# Mutating a minibinder against a bacterial DUF4304 protein

The target is a bacterial DUF4304 domain-containing protein.

Target sequence: MNKLEFKKFCHTEFIKRGFKKIKNGYYLQGSKDILCGIFLQKSNFGELYYVNYCFHVCALKENIIPSYYDMDIDGGRITVKSKTQKDSKDLPIMTSQIEYENYSAEELAKYFDKEFKEMILPPIYQGKKYILDNLNKLYFLTLRPKEVMRKLQE

Starting binder sequence: SSRLRDIRRRLRRFRRRVKNVYEDAKEPIMKLINELIDVIDAIISGSGSSTSEAKKIAKKLLSALKKFKELLDELIEQLEDIIDDID

Predicted starting complex, target first:
């Protein structure tokens, strides 16, 4: 896909899963305490995007939609099997660098489905408790900043 | 104080930007280095390629490093502005 086709593909994939586009992000709040934001980031180093997903721990009566930079939890990035990068055993690596010209919509949809099912949707619908119960499994929480841990435990 | 809350906000945004710059640059730069090594290995073994191809990849690597330096310089300026506001 070219750049425009890729962005349209992402839009369709997020909207069909209930995300709402607000300014430069796609947002979904499935539980009352966790908001997810998804943000497309163009690389400075090639014809590729990162699909960033972030989480915000919502305070009671909070109506403010945080920007990408104000989200509490870095979350992660959708990963795909690389077509241009290999490990030391000449096997394709998993990468967050989506070189969009190398993929069809059908191929990317499979990686998106996997990431949404396994990483993105469970925190949104199961809330703070899921995140706290799965700290060792959630690779995007390895740093665990004090400010975020406090909000999760409230 | 509103001043310290503003500094905190700027540091949180800075943290995100540092992560983005680092994670965006890492793999493309390493890929170019590995491609250059592979070309040199092919030349040495006599299995193909040329010094012209090696130089072409090296110039791409140089351009990528210059871009990375530009991004780091911007981060440094941003942090210097934050430091100036801490008293």
């Amino acid at each position: 896909m070219n750049k425009l086709e890729f962005k349209k593909f992402c839009h369709t994939e997020f909207i069909k899963r209930g995300f709402k586009k607000i300014k430069n992000g796609y947002y979904l709040q499935g539980s009352k305490d966790i908001l997810c934001g998804i943000f497309l980031q163009k690389s400075n180093f090639g014809e590729l995007y990162y699909v960033n997903y972030c989480f915000h721990v919502c305070a009671l009566k909070e109506n403010i939609i945080p920007s990408y930079y104000d989200m509490d939890i870095d979350g992660g990035r959708i990963t795909v099997k690389s077509k241009t990068q290999k490990d030391s055993k000449d096997l394709p690596i998993m990468t967050s660098q989506i070189e969009y010209e190398n993929y069809s919509a059908e191929e990317l949809a499979k990686y998106f489905d996997k990431e949404f099912k396994e990483m993105i949707l469970p925190p949104i619908y199961q809330g703070k408790k899921y995140i706290l119960d799965n700290l060792n499994k959630l690779y995007f929480l390895t740093l665990r900043p004090k400010e975020v841990m406090r909000k999760l435990q409230e | 104080s509103s001043r310290l809350r503003d500094i905190r906000r700027r540091l949180r945004r800075f943290r995100r930007r540092v992560k983005n710059v680092y994670e965006d640059a890492k793999e493309p730069i390493m890929k170019l280095i590995n491609e250059l090594i592979d070309v040199i290995d092919a030349i040495i073994s006599g299995s193909g390629s040329s010094t012209s191809e090696a130089k072409k990849i090296a110039k791409k690597l140089l351009s990528a490093l210059k871009k990375f330096k530009e991004l780091l310089d911007e981060l440094i300026e941003q942090l210097e502005d934050i430091i100036d506001d801490i008293d």

All structures and outcomes here come from computation, and none has been measured experimentally.

## Step 1: K67R

The binder's K67, in helix 2, rests against the target's loop residues N44 and F45. If K67R is tested, it is expected to come out level with the running best, here the starting design.

Arginine keeps both contacts and adds a hydrogen bond to N44, with no evident benefit. Either long, positive side chain seems to serve, and K67 stays.

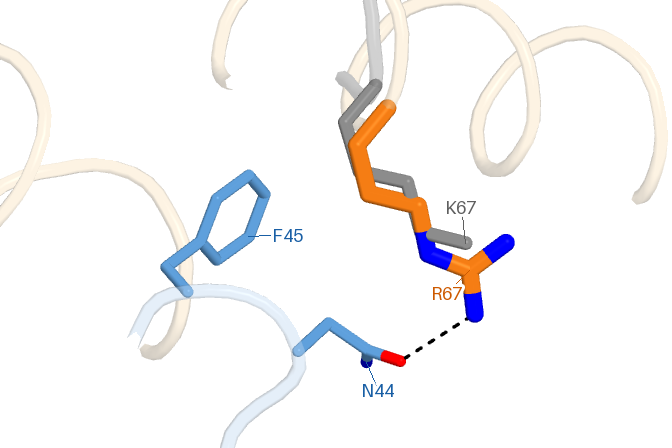
K67R beside the target's N44 and F45, with the old side chain gray, the new one orange and target residues blue. In every panel, a dashed line is a polar contact in that particular model; the text goes by what most predictions agree on, which may be fewer bonds.

## Step 2: E23K

In helix 1, the binder's E23 forms a salt bridge with the target's R77. With E23K in place, predicted binding falls.

Lysine puts a positive charge beside R77, so repulsion probably replaces attraction. The binder's N20 also loses contact with the target's Q41. E23 stays.

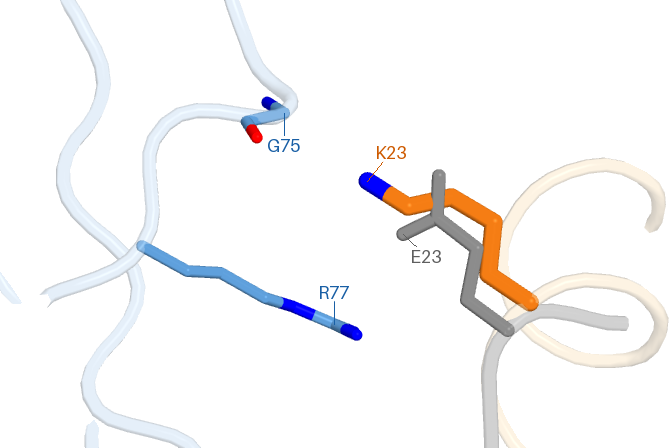
E23K with the target's G75 and R77.

## Step 3: L71Y

The binder's L71, in helix 2, lies against the target's N44 and F45. Per the model, L71Y probably impairs recognition of the target.

Tyrosine touches both residues and hydrogen-bonds to N44, but the binder's D24 loses a hydrogen bond to N44 and its F68 loses contact with F45. The larger ring may disturb how its neighbors fit around this loop. L71 stays.

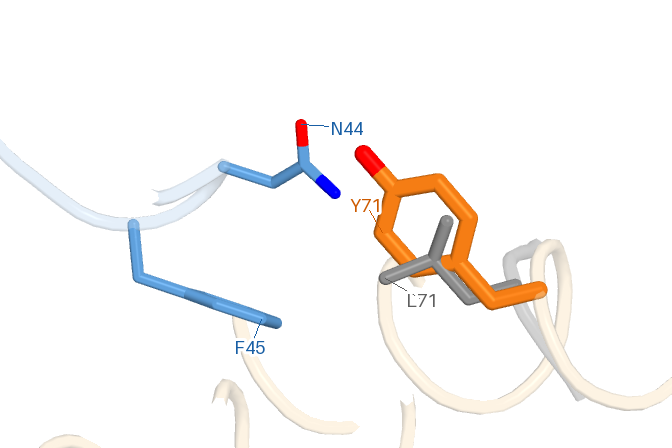
L71Y with the target's N44 and F45.

## Step 4: P28F

The binder's P28, in helix 1, touches the target's F45 and Q97. Per the model, binding after P28F moves upward relative to the running best.

Phenylalanine gives up Q97 but lies against F45 and G46, while the binder's K31 gains contact with the target's Q85. The broad ring probably covers the loop better, as glycine has no side chain to obstruct it. Removing proline may also steady the helix. Despite some contacts lost at binder positions 16 and 20, this becomes the running best.

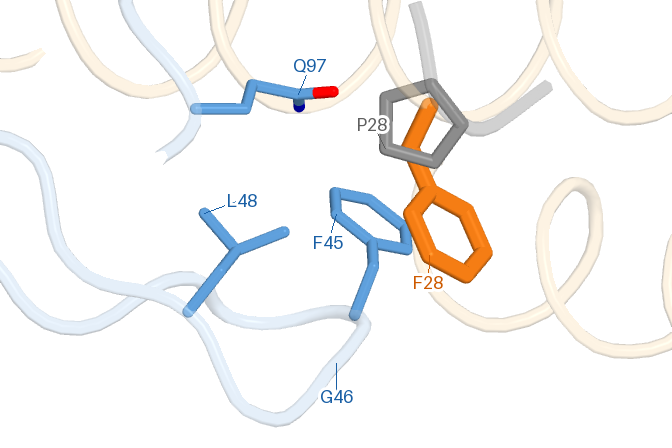
P28F with the target's F45, G46, L48 and Q97.

## Step 5: N20Y

The binder's N20, in helix 1, touches the target's Q41 and hydrogen-bonds to its Y68. Judged against the running best, the N20Y variant's predicted hold on the target is looser.

Tyrosine reaches the target's F39, Q41, N52 and Y69, yet the bond to Y68 disappears, and the binder's R16 no longer nestles against that ring. The bulk may be awkward here, although the contacts alone do not settle the cause. N20 stays.

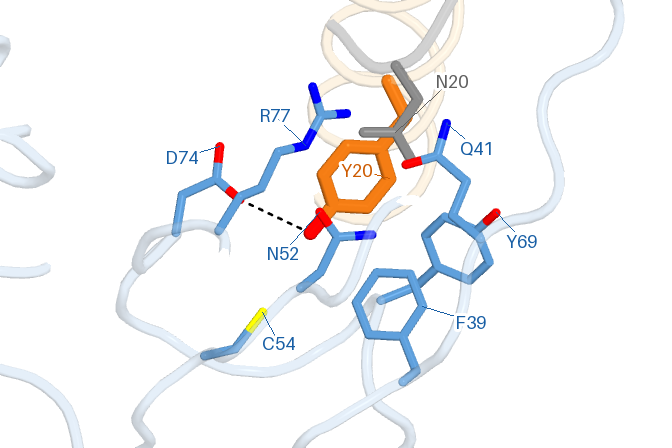
N20Y among target residues including F39, Q41, N52 and Y69.

## Step 6: D24P

The binder's D24, in helix 1, hydrogen-bonds to the target's S43, Y50 and N44 backbone, and also touches F45. With D24P, the binder's modelled hold on the target loosens sharply.

Proline retains only a contact with Y50. It cannot accept hydrogen bonds as a carboxylate does, and it tends to bend helices, so both effects may contribute. D24 stays.

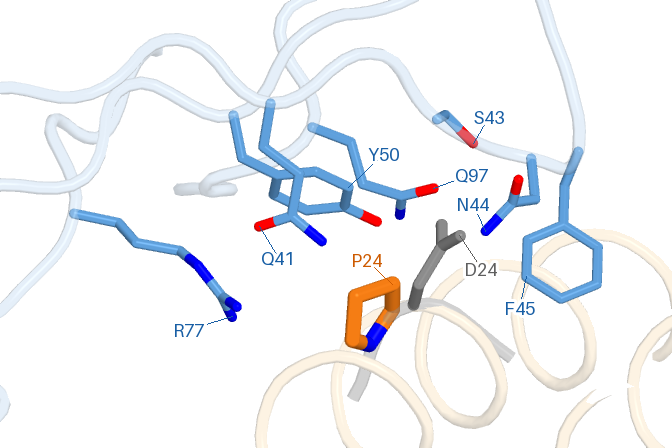
D24P among target residues including S43, N44, F45 and Y50.

## Step 7: D24E/A25L

Next to the binder's D24 and its hydrogen bonds, A25 sits against the target's F45. If D24E/A25L is tested, it is expected to come out far behind the running best.

The model cannot place this variant on the target with confidence, so no new contacts can be read. Glutamate may be too long for aspartate's niche, or leucine may crowd F45, but the pair cannot be separated. Neither mutation is kept.

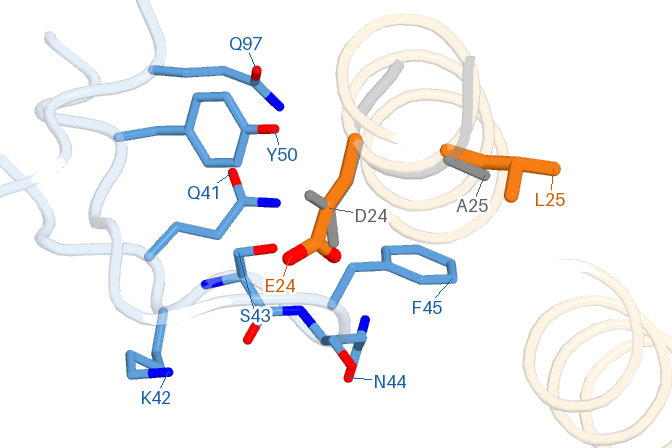
D24E/A25L laid onto the earlier design's pose, near the target's S43, N44, F45 and Y50.

## Step 8: R16L/E23G

The binder's R16, in helix 1, lies along the target's Y68 and Y69 and hydrogen-bonds to the Y68 backbone, while E23 pairs with the target's R77. With R16L/E23G in place, predicted binding falls.

Leucine keeps the tyrosine contacts without the hydrogen bond. Glycine loses the salt bridge, only grazes the target's Y50 and may soften the helix. Either change could be responsible, and both are dropped.

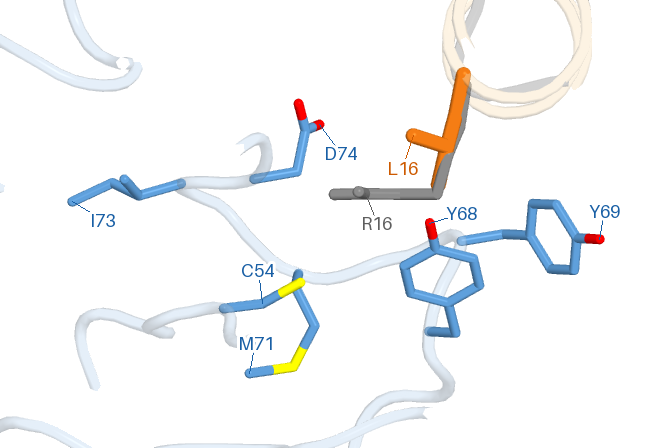
R16L among target residues including Y68, Y69, M71 and D74.

## Step 9: N20L/E35Q

The binder's N20 still contacts the target's Q41 and Y68, whereas E35, farther along helix 1, has no lasting partner on the target. Per the model, N20L/E35Q probably enhances recognition of the target.

Leucine settles against Q41, Y68 and Y69, and the binder's R16 regains contacts with the target's M71 and D74. Q35 merely brushes the target's T84, which loses its hydrogen bond to the binder's K31. A nonpolar side chain smaller than tyrosine plausibly suits position 20, but neither mutation is tried alone, so the gain belongs to the pair. Both join the running best.

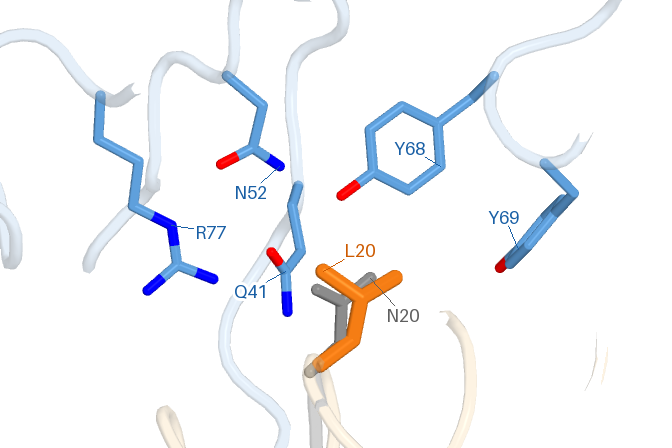
N20L with the target's Q41, N52, Y68, Y69 and R77.

## Step 10: R16K

The binder's R16 now touches the target's Y68 and Y69, forms a salt bridge with D74 and hydrogen-bonds to the backbones of Y68 and M71. Per the model, binding after R16K moves neither up nor down relative to the running best.

Lysine preserves all of this except the bond to M71. A long nonpolar stem with a positive tip seems to be what matters. R16 stays.

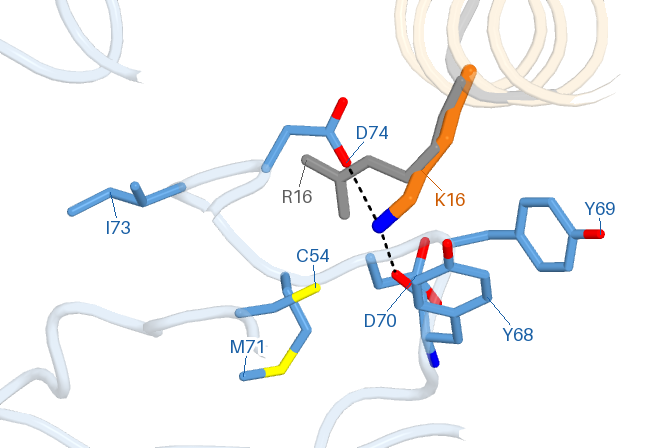
R16K among target residues including Y68, Y69, M71 and D74.

## Step 11: F28L

The binder's F28 covers the target's F45 and G46. Judged against the running best, the F28L variant's predicted hold is much looser.

Leucine touches F45 but misses G46, and the binder's F68 loses F45 as well. Since leucine, like phenylalanine, suits a helix, the benefit in step 4 probably owes much to the ring itself. F28 stays.

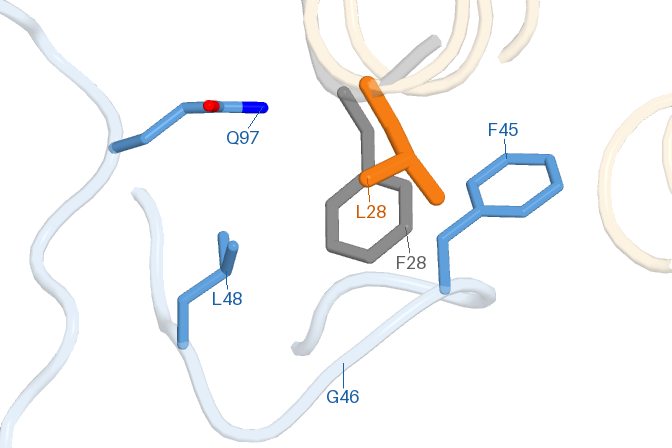
F28L with the target's F45, G46, L48 and Q97.

## Step 12: L20F/D24L

The binder's L20 rests on the target's Q41, Y68 and Y69, and D24 bonds to its S43, N44 and Y50. With L20F/D24L, the modelled hold on the target loosens greatly.

No reliable binding arrangement emerges. Leucine cannot make aspartate's hydrogen bonds, and phenylalanine may crowd position 20 as tyrosine perhaps did, but their shares are unknown. Both are discarded.

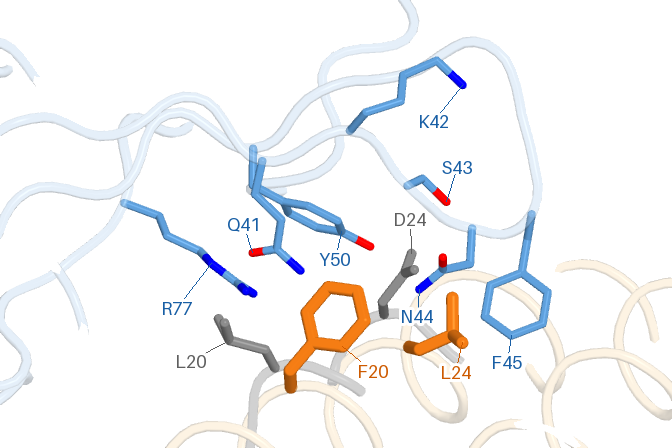
L20F/D24L laid onto the earlier design's pose, near target residues including Q41, S43, N44 and Y50.

## Step 13: E27L

The binder's E27, in helix 1, hydrogen-bonds to the target's Q85 and T95 and touches Q97. If E27L is tested, it is expected to come out ahead of the running best.

Leucine gives up those bonds, keeps Q97 and gains the target's Y50. Covering that aromatic ring is probably worth more than polar bonds that compete with water. E27L is carried forward.

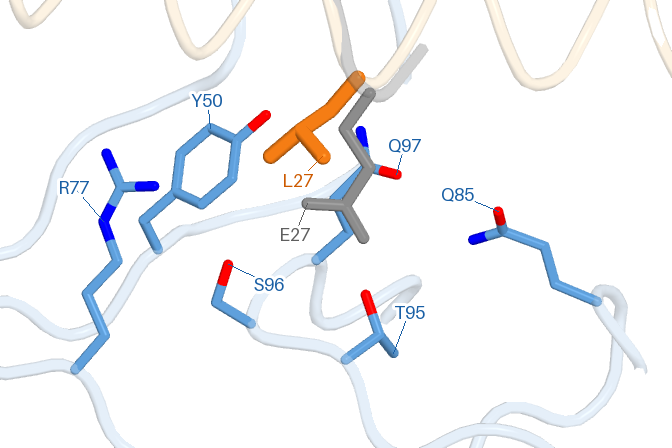
E27L among target residues including Y50, Q85, T95 and Q97.

## Step 14: D24G

The binder's D24 still bonds to the target's S43, Y50 and N44 backbone. With D24G in place, predicted binding falls steeply.

The model finds no dependable placement for this variant. Glycine adds no bulk, so crowding cannot be the explanation. It may weaken the helix, but together with step 6 the result points to aspartate's hydrogen bonds as an anchor. D24 stays.

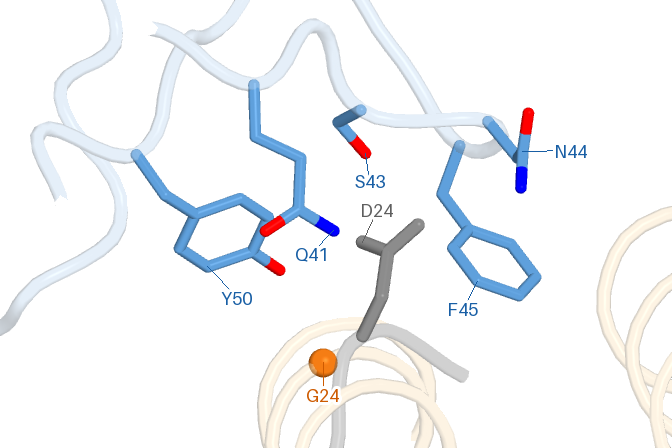
D24G with the target's Q41, S43, N44, F45 and Y50.

## Step 15: A64L

The binder's A64, in helix 2, touches the target's F45. Per the model, A64L probably impairs recognition of the target.

Leucine also touches F45 and finds no new partner. Space around the ring may be tight, though the small contact shifts elsewhere offer no clear explanation. A64 stays.

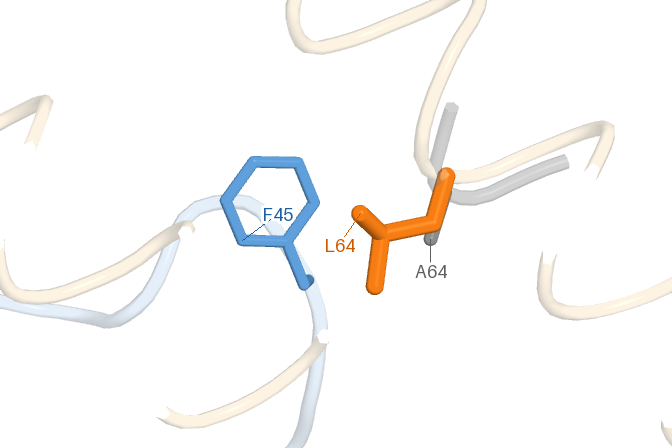
A64L with the target's F45.

## Step 16: L71R

The binder's L71 still lies against the target's N44 and F45. Per the model, binding after L71R moves downward relative to the running best.

Arginine keeps N44 but loses F45. Taken with step 3, this suggests that a compact, nonpolar side chain fits here better than a larger one with a polar tip. L71 stays.

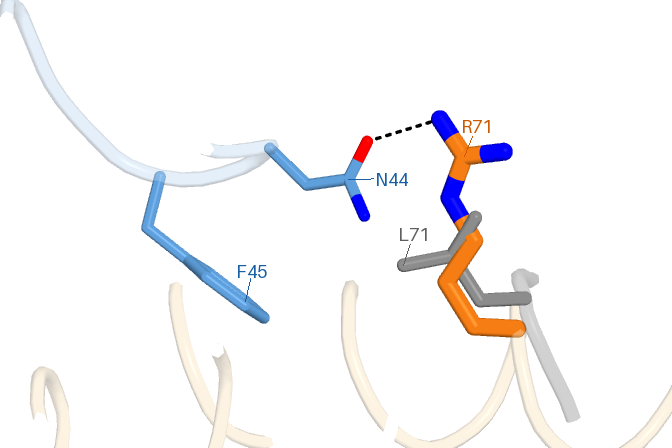
L71R with the target's N44 and F45.

## The resulting design

The best design overall is that of step 13, carrying N20L/E27L/P28F/E35Q. It is predicted to bind far better than the starting design, and its interface is modelled with confidence.

Final binder sequence: SSRLRDIRRRLRRFRRRVKLVYEDAKLFIMKLINQLIDVIDAIISGSGSSTSEAKKIAKKLLSALKKFKELLDELIEQLEDIIDDID

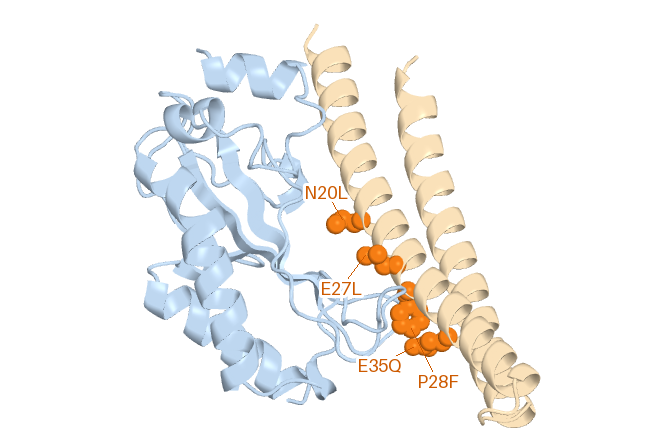
The whole final complex, with the target pale blue, the binder pale orange and side chains that differ from the start as orange spheres.

## What this target wants from a binder

The predictions favor a close fit around the target's loop from S43 to G46. The binder's D24 supplies hydrogen bonds there and to Y50, and every variant replacing it fares far worse. The target's F45 is surrounded by the binder's A25, F28, A64, K67, F68 and L71. Position 28 favors an aromatic ring, which in the final design also reaches the target's G46 and L48. Position 64 favors alanine, 71 favors leucine, and 67 accepts lysine or arginine.

Along helix 1, the predictions favor leucine at 27 against the target's Y50 and Q97. Leucine at 20, against the target's Q41, Y68 and Y69, also appears suitable, though its gain is shared with E35Q. Charges should complement the target, with arginine or lysine at binder position 16 facing D74, and glutamate at 23 facing R77.

The predictions argue against replacing D24, putting a positive charge at 23, trading the ring at 28 for leucine, or adding bulk at 64 and 71. They also disfavor tyrosine at 20, where reaching more of the target does not bring better predicted binding.